The target is a NUDIX hydrolase from Actinomycetes: MTDGLPLSARPRVASGALFVNDVGHVLLVKPTYKDGWDIPGGYVEPGETPIEACEREIREELGLEVHVGNLLVSDWAPSEREGDKLLFVFAGGRLSVEELDAIELQREELEFWEFHAISRFSELMPDRLARRLIAAVDALASNTTAYLEHGLLRT

The starting binder is a nanobody: QLQLVESGGGLVQAGGSLRLSCTASGSTYDMGWFRQGPGKEREFVAYISWSGGYNYYADSVKGRFTISRDNAKNTLYLQMNSLKSEDTAVYYCAADPGHYFDSEFVWGKGTRVTVSS

Here is the predicted structure of the unmutated complex.
């Protein structure tokens, strides 16, 4: 199967959700196996769409049943070191007090969740992820979708 | 933090064989082998999906190297046959934890392979 495949890009595809609270802070999760913070999400698996993967990851990681909204960011992020990636960020909306109280973290993968202001992102995550999430916040505010490369706007 | 430990490197004559191993401290998604030869950039060698269903090889090693994994032991293998002097390199194990939106490879410290003529 793999030997006969066409010569085309085959990025790993990730899908994540941007949840924002009343004061504009973003829900971040602290992974067990990563030094910095991230958003809820993970890889799209064979047979899934990016939305299905995003909602599956929210269910697995936070224990919540949430339907995501509009696409905020698509980010083409090829890497010779780690291979090519395509990352999607969807609008998660605002979680209710009941939903926040009901969060059950998948403790093997995640240690904490917290809301953080975007001004803190440079301290909490790699620059590429910070740029990607700030672009997602901007896209949410302007009701648009941003195309990025390595977290940089390319429109 | 996920840790990867390679073993099995050494000195071997051209035409010989070696088997590298990499043990992970926990479960992983996809894994692969990379290598860095003297004065060269790190380059891809072989990749295997977490299920073992998909394998890919650099053109320079196709037909000579075989990647495999044993998920019960959290261990990745590279069987290297028909070794050539250009295979001399430090070989690195890499694994994708795969549980995060911005997932990053974790890298081992490497094991040296020297192929003498």

Numbering is sequential along each chain, without an antibody scheme. All structures and binding effects here are computed, not measured.

The site centers on target strands carrying A14, G16, L87 and V89, with charged and aromatic residues such as R12, K34, Y43, E82 and R128 around them. The nanobody meets it mainly through residues 96 to 105 of its third binding loop, CDR3. Mutations always refer to the binder, and each design builds on the current lead, the best so far.

## Design 1: F101->M

Modeled here is F101->M, and it appears to impair binding severely. Binder F101 lies against target A14, G16, I39, L87 and V89, whereas the methionine variant has no reliable pose. This nonpolar patch probably favors a rigid ring over a flexible chain. The start remains the current lead.

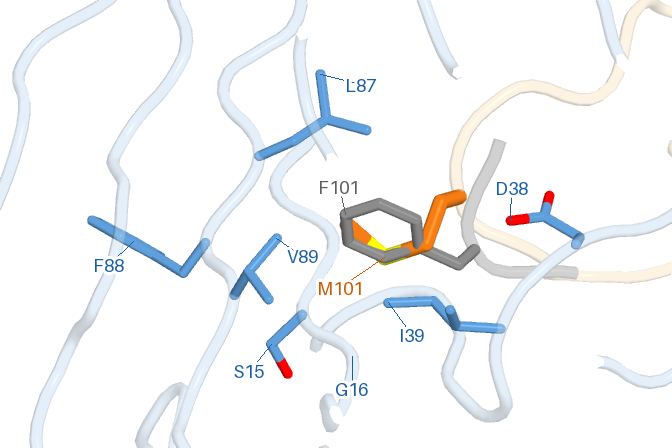
F101->M, with the old side chain gray, the new one orange, and target residues including I39, L87 and V89 blue. Dashes in these pictures mark polar contacts in a single prediction; some don't hold up in repeat predictions, and the text doesn't count them.

## Design 2: Y29->F + Y56->T

With Y29->F + Y56->T, predicted binding improves. Binder position 29 trades a faint contact with target E45 for one with Y33, and position 56 stops grazing target L5. These contacts explain little, though elsewhere binder G98 and Y100 gain hydrogen bonds to the backbones of target Y43 and E109, respectively. Both mutations carry forward.

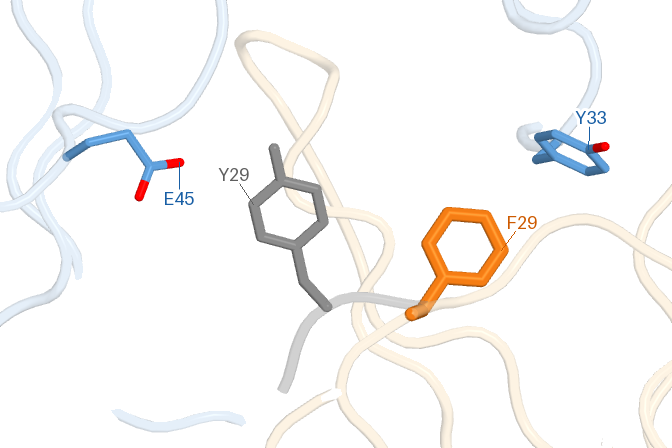
Y29->F with target Y33 and E45.

## Design 3: F29->Y + W50->R

If F29->Y + W50->R is made, binding is likely to be much better. The restored tyrosine rests on target R12 and Y43 and hydrogen-bonds to E45. Binder R50 forms a salt bridge with that same glutamate, where W50 had no stable contact. Either mutation or both could account for the gain, and this becomes the current lead.

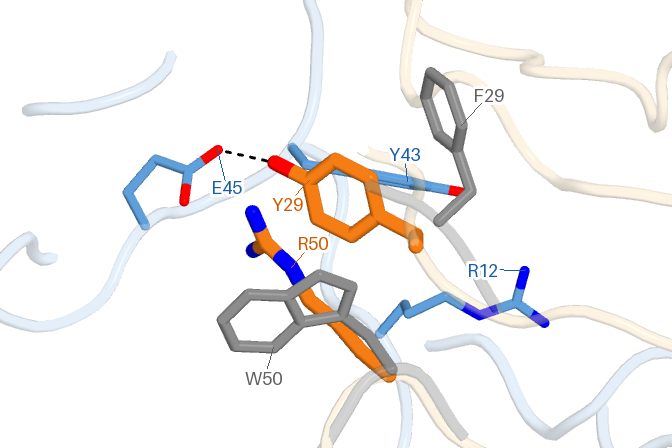
F29->Y + W50->R with target R12, Y43 and E45, the old binder overlaid on the new pose.

## Design 4: H99->R + Y100->H

With H99->R + Y100->H, computed binding comes out far weaker than for the current lead. Binder position 99 leaves target E109 for Y43 and E45, while the smaller ring at 100 loses target P31 and K34. The pose shifts, and binder Y29 gives up target Y43 and E45, so the arginine's new contacts may displace existing ones.

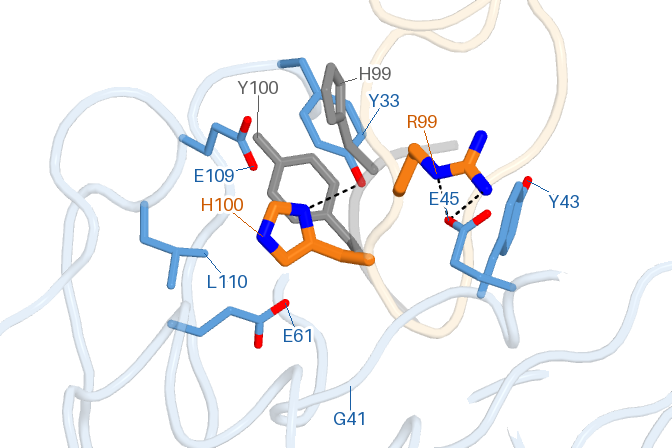
H99->R + Y100->H with target Y33, Y43, E45 and E109.

## Design 5: T56->R + D96->W

The model of T56->R + D96->W suggests sharply impaired binding. Tryptophan still touches target Y43 but loses the aspartate's hydrogen bond to it and the salt bridge to target R12. Binder position 56 also loses a hydrogen bond to the target E80 backbone. Either loss could matter.

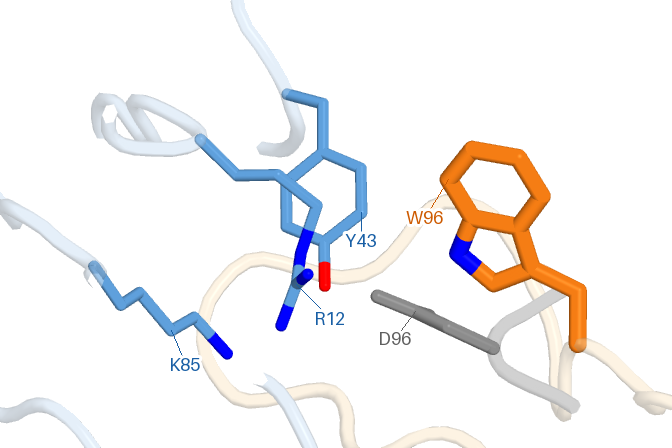
D96->W with target R12, Y43 and K85.

## Design 6: H99->R + Y100->L

With H99->R + Y100->L, predicted binding weakens greatly. Leucine keeps contact with target P31 and L110, but the tyrosine's hydrogen bonds to the target backbone disappear. As in design 4, the pose shifts and binder R99 pairs with target E45 while binder Y29 lets go of it.

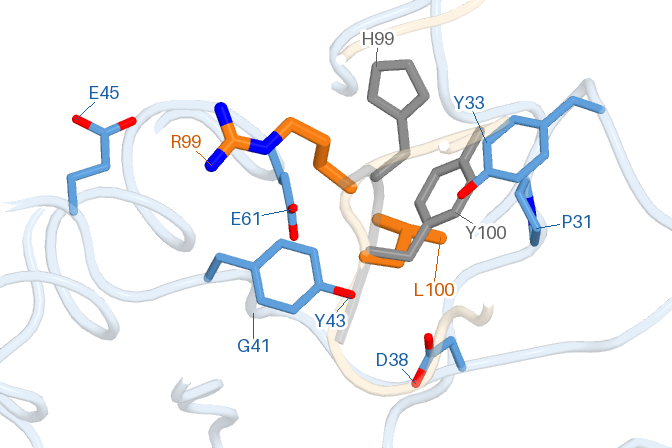
H99->R + Y100->L with target P31, Y33 and E45.

## Design 7: Y47->H

If Y47->H is made, binding is likely to be better. Histidine keeps the tyrosine's contacts with target E82 and G83, adds R81, and hydrogen-bonds to the G83 backbone. The smaller polar ring seems to suit this loop, and binder F44 now reaches target E80. This becomes the current lead.

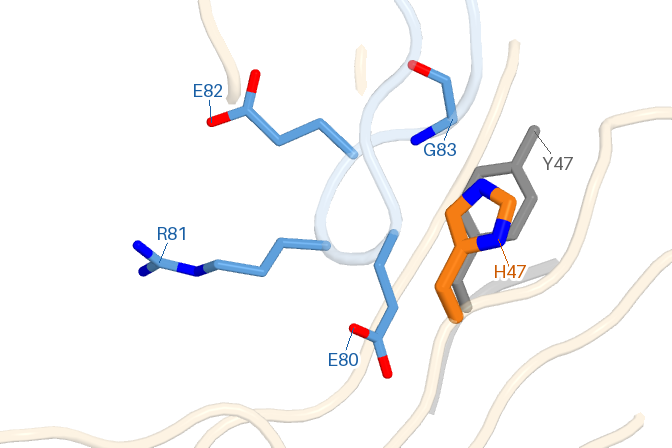
Y47->H with target E80, R81, E82 and G83.

## Design 8: G98->T + Y100->T

With G98->T + Y100->T, modeled binding falls far below that of the current lead. Binder T100 touches target P31 and D38 but loses Y33, K34, E109 and L110, and the pose shifts. Binder position 98 makes little contact either way, although replacing glycine may restrict the loop.

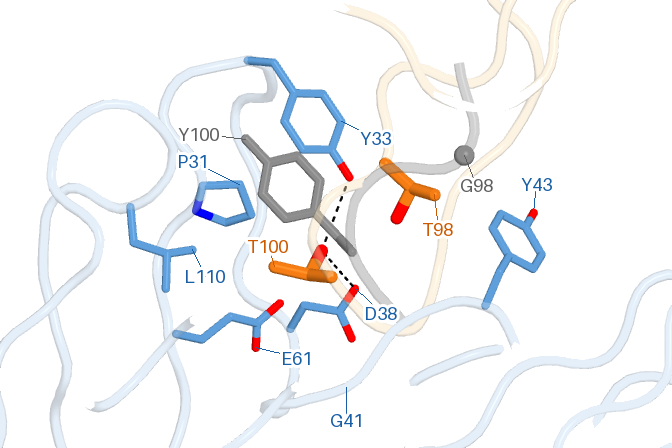
G98->T + Y100->T with target P31, Y33, D38 and Y43.

## Design 9: Y100->H + F105->P

When Y100->H + F105->P is modeled, binding appears badly impaired. The pair removes a well-connected tyrosine and a phenylalanine that rests on target E82, and proline may distort the backbone. No dependable pose emerges to show which matters more.

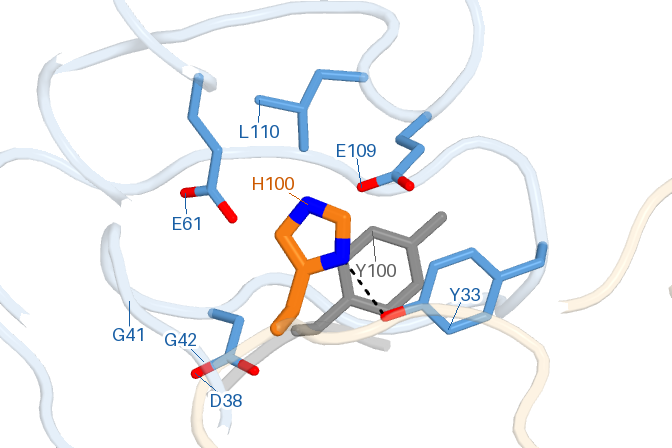
Y100->H with target Y33, E109 and L110.

## Design 10: E104->D

With E104->D, predicted binding drops steeply. Aspartate keeps the salt bridge to target R128, but loses contact with target K34 and sits near the negatively charged target E82. Shortening the side chain by one carbon probably trades packing for repulsion.

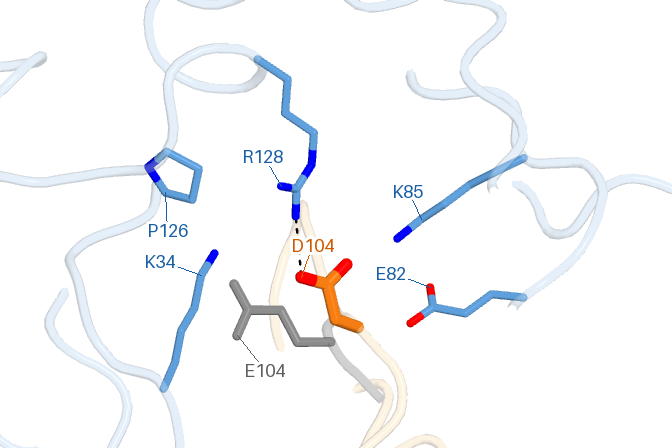
E104->D with target K34, E82 and R128.

## Design 11: Y29->R + D96->Y

If Y29->R + D96->Y is made, binding is likely to be much poorer. Both original residues engage target R12 and Y43. In the shifted pose, binder R29 pairs with target E109 instead, binder Y96 finds no stable partner, and binder D30 also loses its salt bridge to target R12.

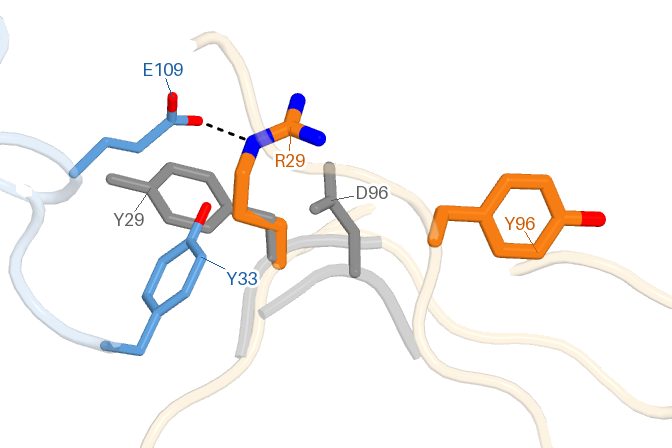
Y29->R + D96->Y with target Y33 and E109, the old binder overlaid on the new pose.

## Design 12: Y29->V + F101->P

With Y29->V + F101->P, computed binding comes out far weaker than for the current lead. The binder loses one ring from target R12 and Y43 and another from the nonpolar patch, and cannot be placed reliably. Design 1 suggests that losing binder F101 could be enough.

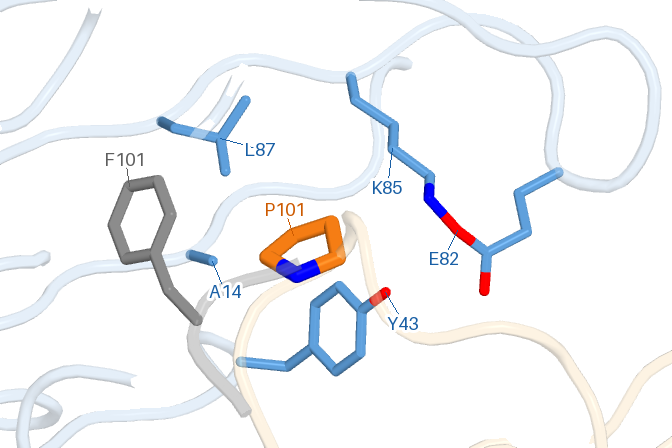
F101->P with target A14, Y43 and L87, the old binder overlaid on the new pose.

## Design 13: D96->M + G98->L

Modeled here is D96->M + G98->L, and it appears to harm binding greatly. Methionine has no charge to offer target R12, and leucine adds bulk where glycine skims target Y43. Both explanations are tentative because the pose is uncertain.

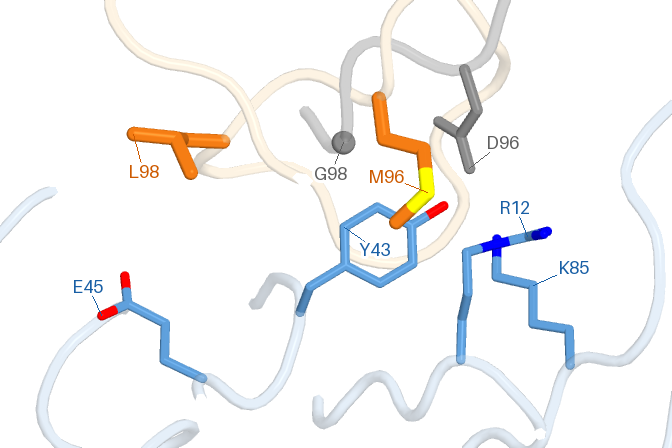
D96->M + G98->L with target R12, Y43 and E45.

## Design 14: Y100->Q

With Y100->Q, predicted binding weakens sharply. Glutamine hydrogen-bonds to target Y33, E61 and E109 but loses K34. Farther away, binder Y29 loses target R12, and binder H47 loses target R81 and E82. New hydrogen bonds apparently cannot replace the tyrosine's fit.

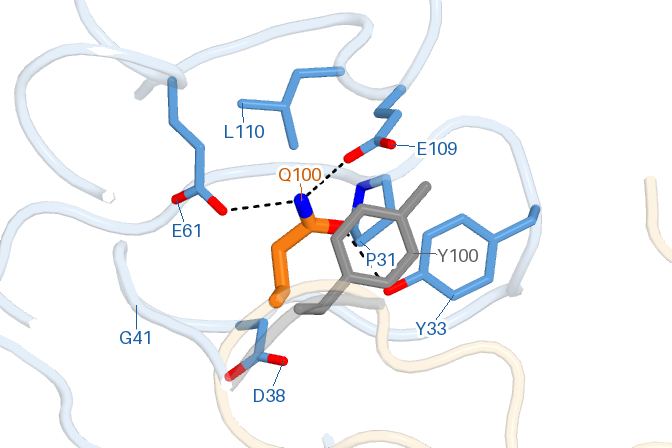
Y100->Q with target Y33, E61 and E109.

## Design 15: S51->T + F101->H

If S51->T + F101->H is made, binding is expected to be far poorer. Binder position 51 has no lasting contact before or after. The nanobody adopts a different pose, with H101 off the strands and against target P126, R128 and L129. A polar ring plausibly suits the nonpolar patch poorly.

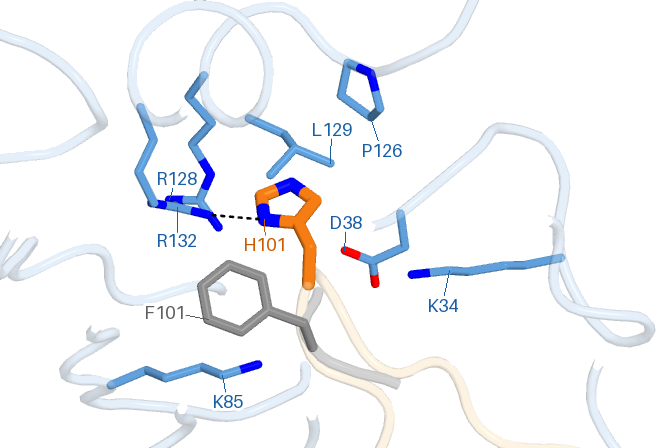
F101->H with target P126, R128, L129 and R132.

## What the predictions favor

The best overall is design 7, which carries Y47->H + W50->R + Y56->T and is predicted to bind far better than the start: QLQLVESGGGLVQAGGSLRLSCTASGSTYDMGWFRQGPGKEREFVAHISRSGGYNTYADSVKGRFTISRDNAKNTLYLQMNSLKSEDTAVYYCAADPGHYFDSEFVWGKGTRVTVSS

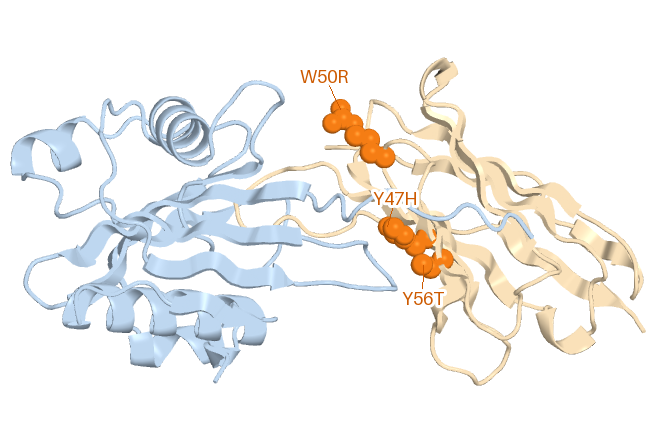
The final complex, with the target pale blue, the binder pale orange, and side chains that differ from the start as orange spheres.

In CDR3, the predictions favor phenylalanine at 101 for the nonpolar strands and tyrosine at 100 for both packing and hydrogen bonds to the target backbone. Acidic residues meet the surrounding positive charges: binder D96 pairs with target R12, binder D102 with target K34 and R128, and binder E104 with target R128. Single mutations support the choices at 100, 101 and 104, while D96 changes only in pairs and D102 is untested.

Outside CDR3, they favor histidine at 47 against the target loop from E80 to G83, where binder T56 also hydrogen-bonds, and tyrosine at 29 against target R12 and Y43. Evidence for binder Y29, R50 and T56 comes from paired mutations, and the R50 salt bridge is not among the final contacts.

The predictions argue against replacing the rings at binder positions 100 and 101 or shortening the glutamate at 104 and, less directly, against removing the charge at 96 or adding bulk at 98, arginine at 99 or proline at 105.